Q: How can a small protein grip a helical surface where leucines and a glycine lie among serines and charged side chains? That is the problem posed by this site on an AraC family ligand binding domain-containing protein from Aeromonas.

The target sequence is MQGVPVTFTHQHDRADFRALPGQPATELYRAHIQHHIFDPHSHEGFGLGVIECGAERFRYRGSQLLAGPGSLVLMNPDELHTGEAACEQGWRYRMLYLPAERLEAISGERGWYFAEAVRSDPRTAPVLQAALDALWHCDSELAADGLLLSVCETLRPHARALAAPREAAHPLGRAIDYMQAYFPR

The starting minibinder, 67 residues long, is MTEAEIRQAVRDILDLPNIASQLIAFGDLYERSDGRSREIMASEVRKQAADNLPPMLRERLLRYIER

Backbone model:
């Protein structure tokens, strides 16, 4: 596990965890937390997710953040954060945790970075939630790769890339643009 | 399903609008299929790969059916 608990002392705090088929370093987490307070912790990979219900308060990169329904949670590797309920009902959420190398292999792009850990995006949130739910129930390694590619495409507008010295001027978008332009479907 | 129906299902999958959808649909169908149907699906993929598939799609499909 990526340092996330699945057992809690409070009866209303619940979580489940699943590794993807054929990719044990890529993990799915879903939880409803009302009482548990997450002490400062970090993950070795990206943490990409969505708030389904309720609200979470947490500290990230020196800022206190509030994430409600329709919020995307977009955490870069190795960055400390906390977590606690911001309302009586707590919060219900889903996360995908994956290594940077895996994100790069799936997307075909390098230097993924999310400048904002919380983005209110009610149009994107349901799409991400559906992809994460499909990944949870996925038994095919190939279908899981397709769903991960869909997650990358869904989150691409929120990512920033470091400047690349190669032929593409925008490393995140340029490789995908070439593939879409060269192989239209 | 008959062999013809299985081959048509593979071709219909490869007509989906993007690579992510194609990988999802092929993987789901292949996983639910018996050994005979998987063999037919793999045969159709090899035939289509000889024609005109995007390189990323071709590589991932061929690797998957050969593992």
């Amino acid at each position: 596990m990526q340092g996330v608990p699945v057992t809690f002392t409070h009866q209303h705090d619940r979580a489940d965890f699943r590794a993807l088929p054929g990719q044990p370093a890529t993990e799915l987490y879903r939880a409803h937390i009302q009482h548990h307070i997450f002490d400062p912790h970090s993950h070795e990979g990206f943490g990409l997710g969505v708030i389904e219900c309720g609200a979470e308060r947490f500290r990230y990169r020196g800022s206190q953040l509030l994430a409600g329904p329709g919020s995307l949670v977009l955490m870069n590797p190795d960055e400390l954060h906390t977590g606690e309920a911001a309302c009586e009902q707590g919060w219900r959420y889903r996360m995908l945790y994956l290594p940077a190398e895996r994100l790069e292999a799936i997307s075909g792009e390098r230097g993924w970075y999310f400048a904002e850990a919380v983005r209110s995006d009610p149009r994107t949130a349901p799409v991400l939630q559906a992809a994460l739910d499909a990944l949870w129930h996925c038994d095919s390694e190939l279908a899981a790769d397709g769903l991960l590619l869909s997650v990358c495409e869904t989150l691409r507008p929120h990512a920033r890339a470091l400047a690349a010295p190669r032929e593409a001027a925008h490393p995140l978008g340029r490789a995908i643009d070439y593939m879409q332009a060269y192989f239209p479907r | 399903m008959t062999e013809a129906e299985i081959r048509q299902a593979v071709r219909d999958i490869l007509d989906l609008p993007n690579i992510a959808s194609q990988l999802i649909a092929f993987g789901d169908l292949y996983e639910r299929s018996d050994g005979r149907s998987r063999e037919i699906m793999a045969s159709e993929v090899r035939k289509q790969a000889a024609d005109n598939l995007p390189p990323m799609l071709r590589e991932r499909l061929l690797r998957y059916i050969e593992r």

A: It has to cover nonpolar surface while accommodating the polar groups nearby. Initially, binder helix 2 lies along target L142, G146, L147 and L149, while helix 4 reaches target A105, S140, E141 and L142. All structures and changes in binding here are computed predictions, unconfirmed by experiment.

Q: What does Y to L at position 64, in binder helix 4, do?

A: The edit is predicted to be helpful. Tyrosine hydrogen-bonds to target S140 and rests against L142, whereas leucine keeps only the L142 contact. The binder shifts, bringing its R60 against target D145, so a better overall fit may outweigh the lost bond. This variant becomes the reference, the design on which edits are made and judged.

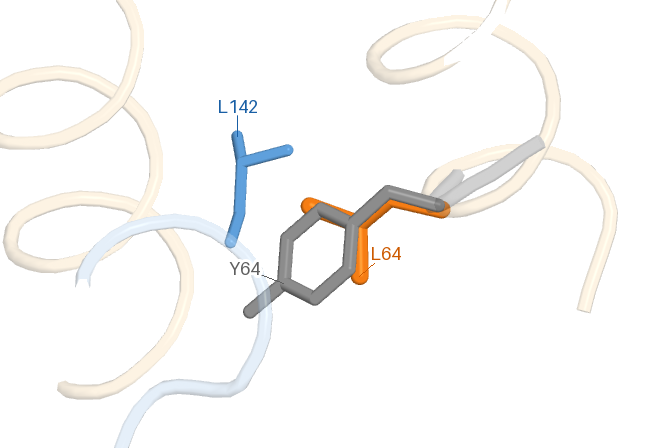
Y to L at position 64 beside target L142, with the old side chain gray, the new one orange and the target blue. Here and below, any dashes link polar atoms that lie close in one sampled model; the text goes by what most predictions agree on, which may be fewer bonds.

Q: And I to V at position 24, in helix 2?

A: That variant underperforms badly in silico and is dropped. Isoleucine lies against target G146 and L147, and valine, one carbon smaller, touches both along with A143. These contacts do not explain the loss.

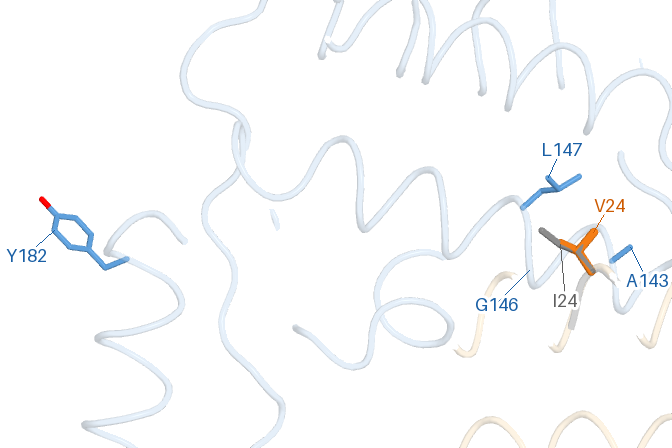
I to V at position 24, with target A143, G146 and L147.

Q: What about F to L at position 26 with D to I at position 28, both in helix 2?

A: The pair is predicted to be very harmful. F26 covers target L142, which leucine only grazes. D28 scarcely reaches target S140 and A143, while isoleucine meets M179 as the binder moves. Losing the ring's broad nonpolar face may be the cost, but neither edit is tested alone.

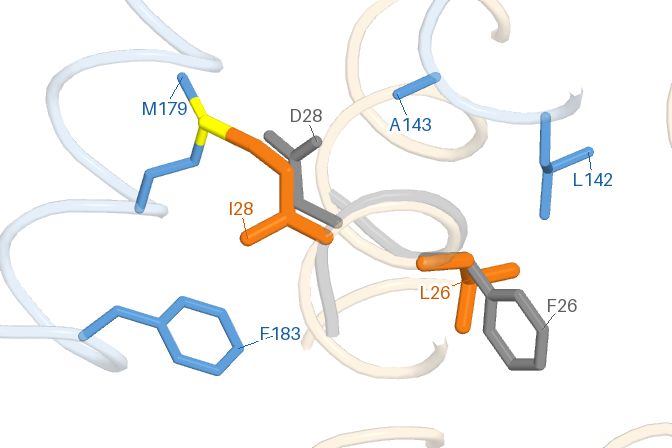
F to L at position 26 and D to I at position 28, with target L142, A143 and M179.

Q: How does L to W at position 29, on the same helix, fare?

A: It underperforms in silico. Neither side chain makes lasting contact with the target, so the contacts offer no direct explanation, although the binder does sit differently with the bulky tryptophan.

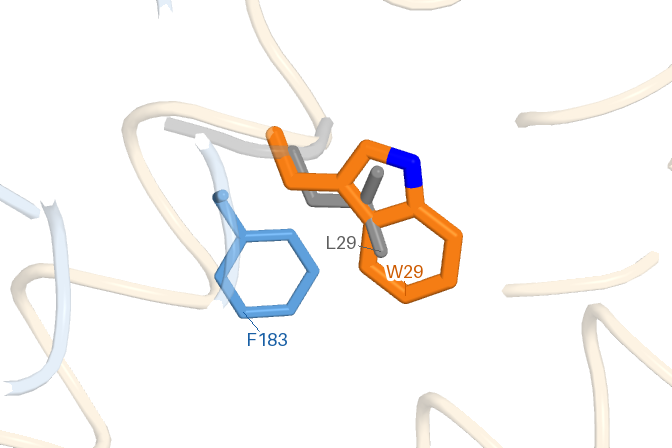
L to W at position 29, with target F183.

Q: Suppose helix 4 takes R to L at position 60 and L to F at position 64?

A: Together they are predicted to be strongly harmful. R60 forms a salt bridge with target D145, despite lying near the positive R102. Leucine cannot pair with an acid and only brushes target L142 and M179. Phenylalanine at 64 still meets L142, and the binder repositions, with its E59 against M179. The missing salt bridge is a plausible cause, though the edits cannot be separated.

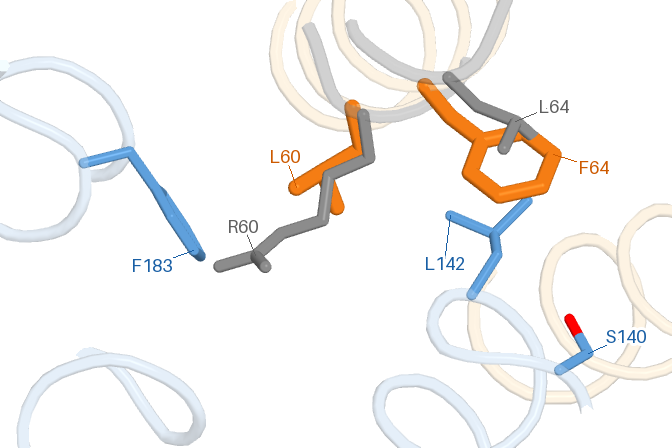
R to L at position 60 and L to F at position 64, with target S140, L142 and F183.

Q: What comes of L to M at position 23 with D to L at position 28, in helix 2?

A: This variant outperforms the reference in silico. Methionine keeps leucine's contacts with target L142 and G146 and extends to D145. At 28, a barely engaged acid gives way to a leucine resting on target A143. The binder shifts, and its R60 stops pressing against D145 but retains the salt bridge. Methionine's flexible reach, a nonpolar partner for alanine, or both may account for the gain. Both edits join L64 in the new reference.

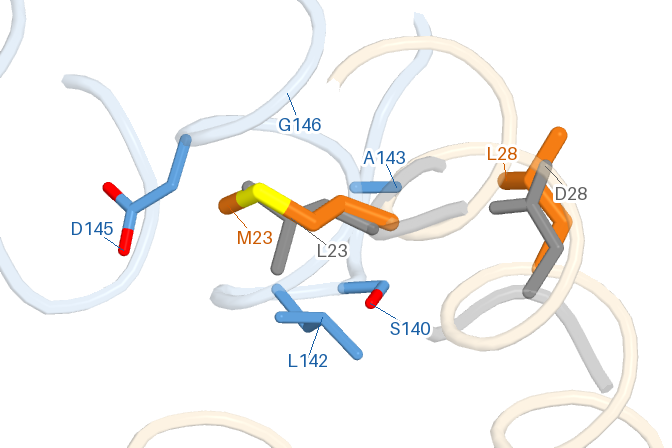
L to M at position 23 and D to L at position 28, with target L142, A143, D145 and G146.

Q: How about L to A at position 28 with M to R at position 56, in helix 4?

A: In silico, it underperforms by a wide margin. Alanine hardly reaches target A143, where leucine sits snugly. M56 only skims target L149, whereas arginine hydrogen-bonds to the backbone of I106. The binder moves, and its E31 meets target S140. The new contacts may fail to make up for uncovering A143, or the arginine may carry its own cost.

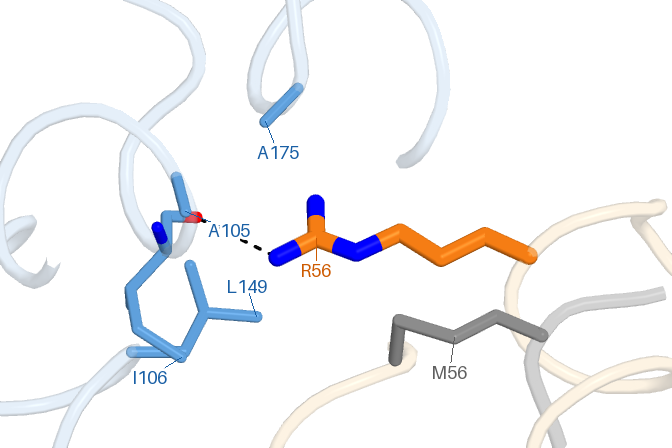
M to R at position 56, with target A105, I106 and L149.

Q: And G to Q at position 27, in helix 2, with L to Q at position 64?

A: They are predicted to be very harmful, and no reliable bound arrangement emerges. In the reference, the G27 backbone hydrogen-bonds to target S140 and L64 touches L142. A side chain at 27 might crowd that close approach, and a polar amide at 64 may suit L142 poorly.

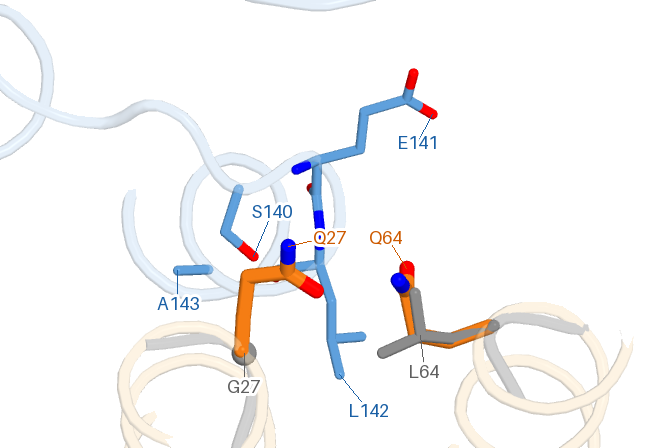
G to Q at position 27 and L to Q at position 64, overlaid on the reference pose near target S140 and L142.

Q: What does A to G at position 20, in helix 2, do?

A: It underperforms severely in silico. Alanine's methyl group nestles against target L149 and S150, while glycine makes only glancing contact with G146 and L149. Removing the methyl probably costs packing, and glycine may also loosen the helix.

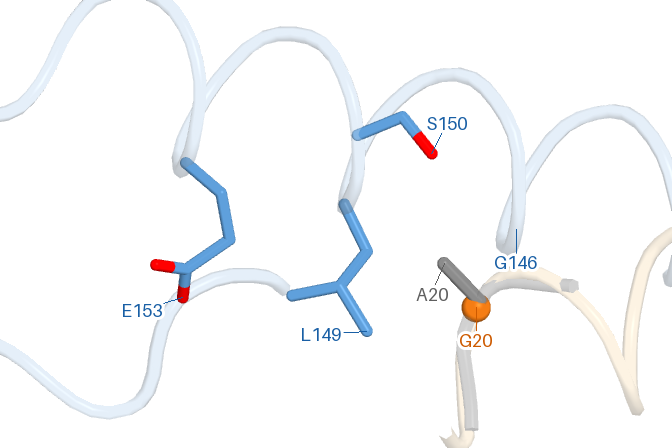
A to G at position 20, with target G146, L149 and S150.

Q: And A to Y at position 20?

A: This is predicted to be harmful, though less so than glycine. Tyrosine keeps target L149 and S150 and adds G146, E153 and P171. Wider contact brings no benefit here, perhaps because the ring fits awkwardly where a methyl suffices.

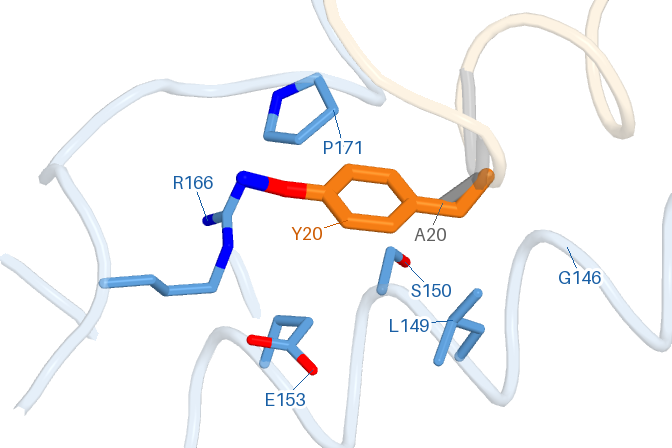
A to Y at position 20, with target L149, S150, E153 and P171.

Q: What if A to V at position 20 comes with R to A at position 60?

A: The variant greatly underperforms in silico. Valine holds target L149 but loses S150. Alanine at 60 gives up the salt bridge to target D145 and merely grazes L142, while binder E31 gains contact with S140. Either loss could matter.

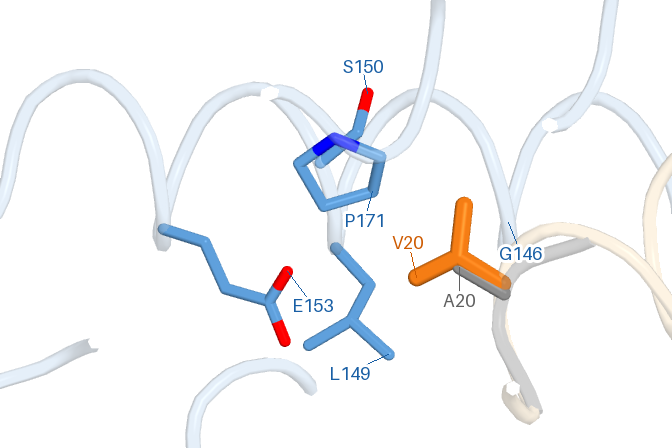
A to V at position 20, with target L149 and S150.

Q: How do R to Q at position 60 and L to M at position 64 fare?

A: The combination is predicted to be highly harmful, leaving the binder's placement uncertain. Neutral glutamine cannot reproduce the salt bridge to target D145, which may contribute. Whether methionine can replace leucine against L142 remains unknown.

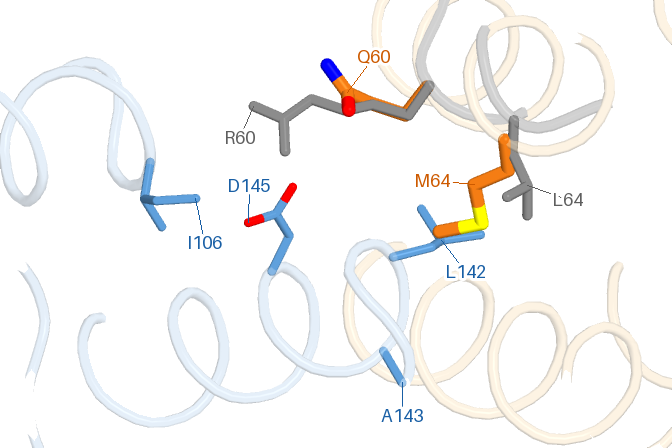
R to Q at position 60 and L to M at position 64, overlaid on the reference pose near target L142 and D145.

Q: What about I to V at position 24, now that the reference has M23 and L28?

A: Here it is predicted to be harmless, about level with the reference, which keeps I24. As before, valine adds target A143 to G146 and L147. The same edit is costly in the earlier background, which suggests that its effect depends on the neighbouring binder residues.

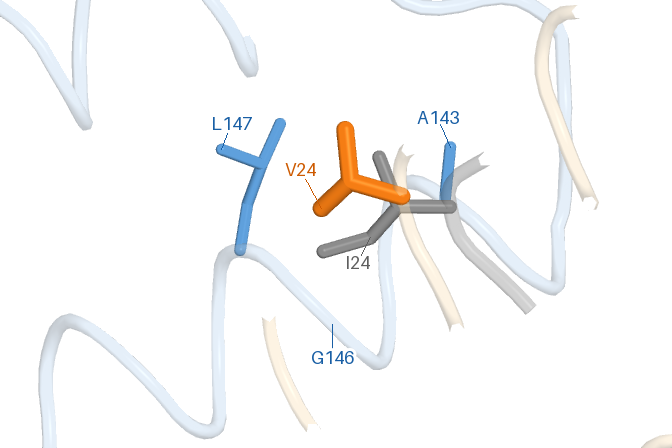
I to V at position 24, with target A143, G146 and L147.

Q: And A to L at position 20 with F to Y at position 26?

A: That variant underperforms heavily in silico, with no dependable pose from which to read contacts. Leucine may fit poorly in alanine's place by target L149 and S150, or tyrosine's hydroxyl may disturb the ring's seat on L142.

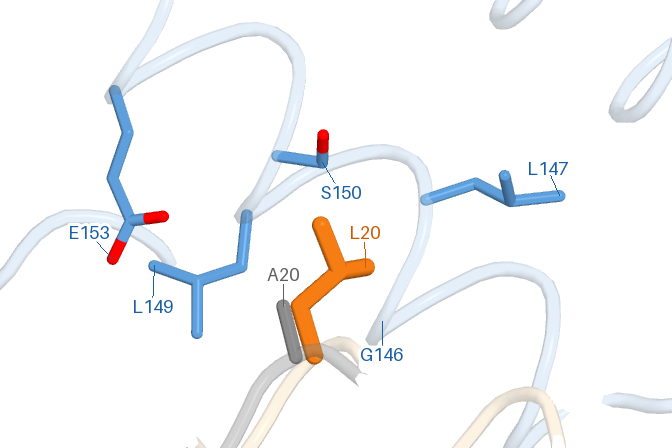
A to L at position 20, overlaid on the reference pose near target G146, L149 and S150.

Q: What happens with I to E at position 19 and A to M at position 20, in helix 2?

A: These edits are predicted to be very harmful, and the complex cannot be modelled with confidence. In the reference, I19 lightly touches target L149, and A20 lies against L149 and S150. A charge beside that leucine, extra length at 20, or both could be responsible.

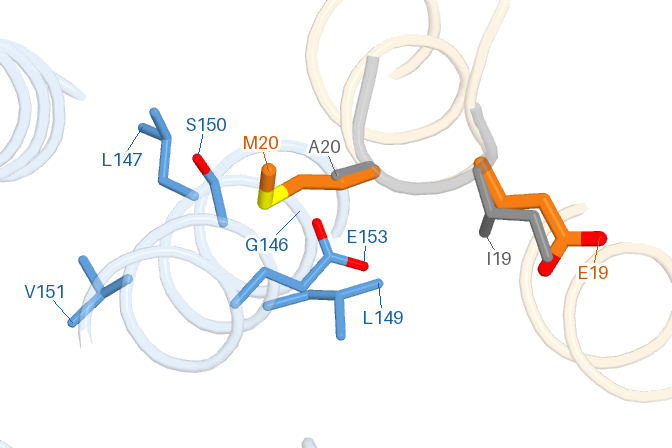
I to E at position 19 and A to M at position 20, overlaid on the reference pose near target L149, S150 and E153.

Q: How about M to V at position 23?

A: It underperforms drastically in silico, without a trustworthy pose. Methionine spans target L142, D145 and G146. Since leucine also reaches L142 and G146, valine may be too short, or its branching next to the backbone may suit the helix poorly.

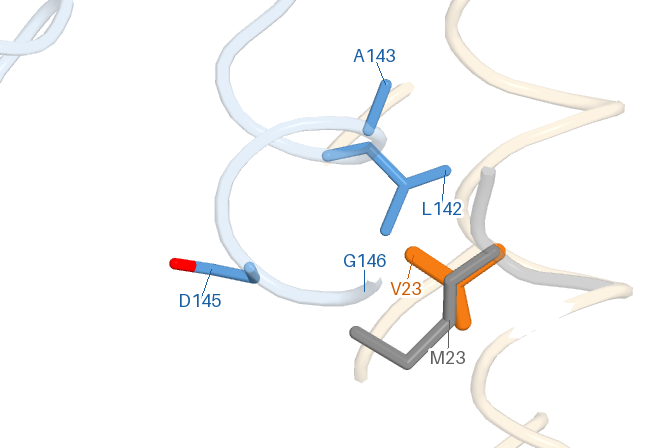
M to V at position 23, overlaid on the reference pose near target L142, D145 and G146.

Q: And I to W at position 24?

A: The edit is predicted to be strongly harmful. Tryptophan keeps target L147 and gains A143, but loses G146 as the binder shifts. Its large ring probably prevents the close approach that the target's glycine allows.

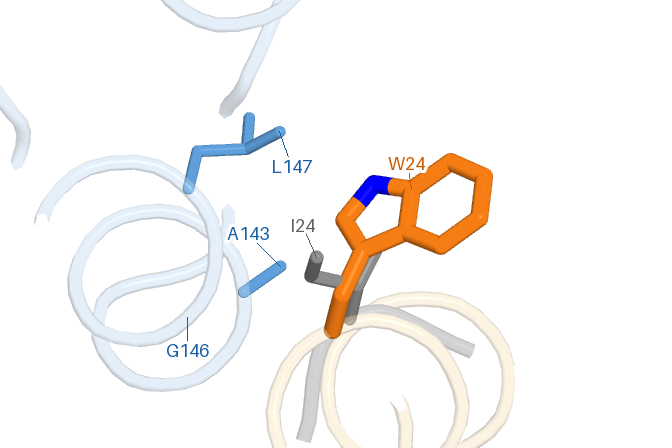
I to W at position 24, with target A143, G146 and L147.

Q: Which design comes out best overall?

A: It is the one with L to M at position 23, D to L at position 28 and Y to L at position 64. It far outperforms the starting design in silico, and its interface is confidently predicted.

Its sequence is MTEAEIRQAVRDILDLPNIASQMIAFGLLYERSDGRSREIMASEVRKQAADNLPPMLRERLLRLIER

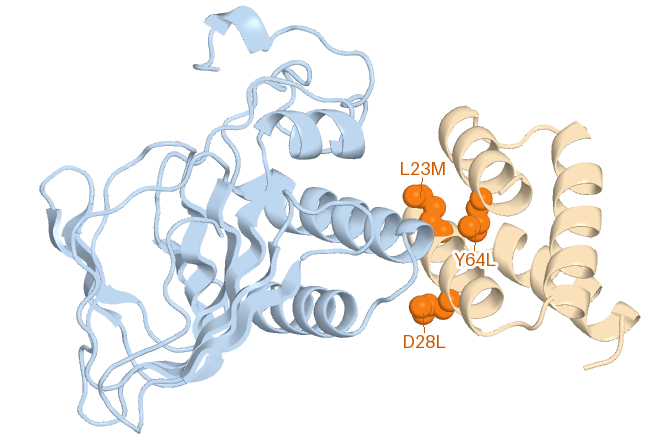
The whole final complex, with the target pale blue, the binder pale orange and the side chains that differ from the start as orange spheres.

Q: So what does this target want from a binder?

A: The predictions favor closely fitted nonpolar side chains along the target helix from L142 to S150. On binder helix 2, that means a small alanine at 20, isoleucine at 24 (valine is tolerated only with M23 and L28) and, as a pair, a long methionine at 23 and leucine at 28. On helix 4, they favor leucine over tyrosine at 64, against target L142. They also support keeping the aromatic F26 on L142, the compact G27 by S140 and the positive R60 opposite D145, though that evidence comes only from combined edits. They disfavor glycine or bulk at 20, valine at 23, and tryptophan at 24 or 29, even when the new side chain touches more of the target.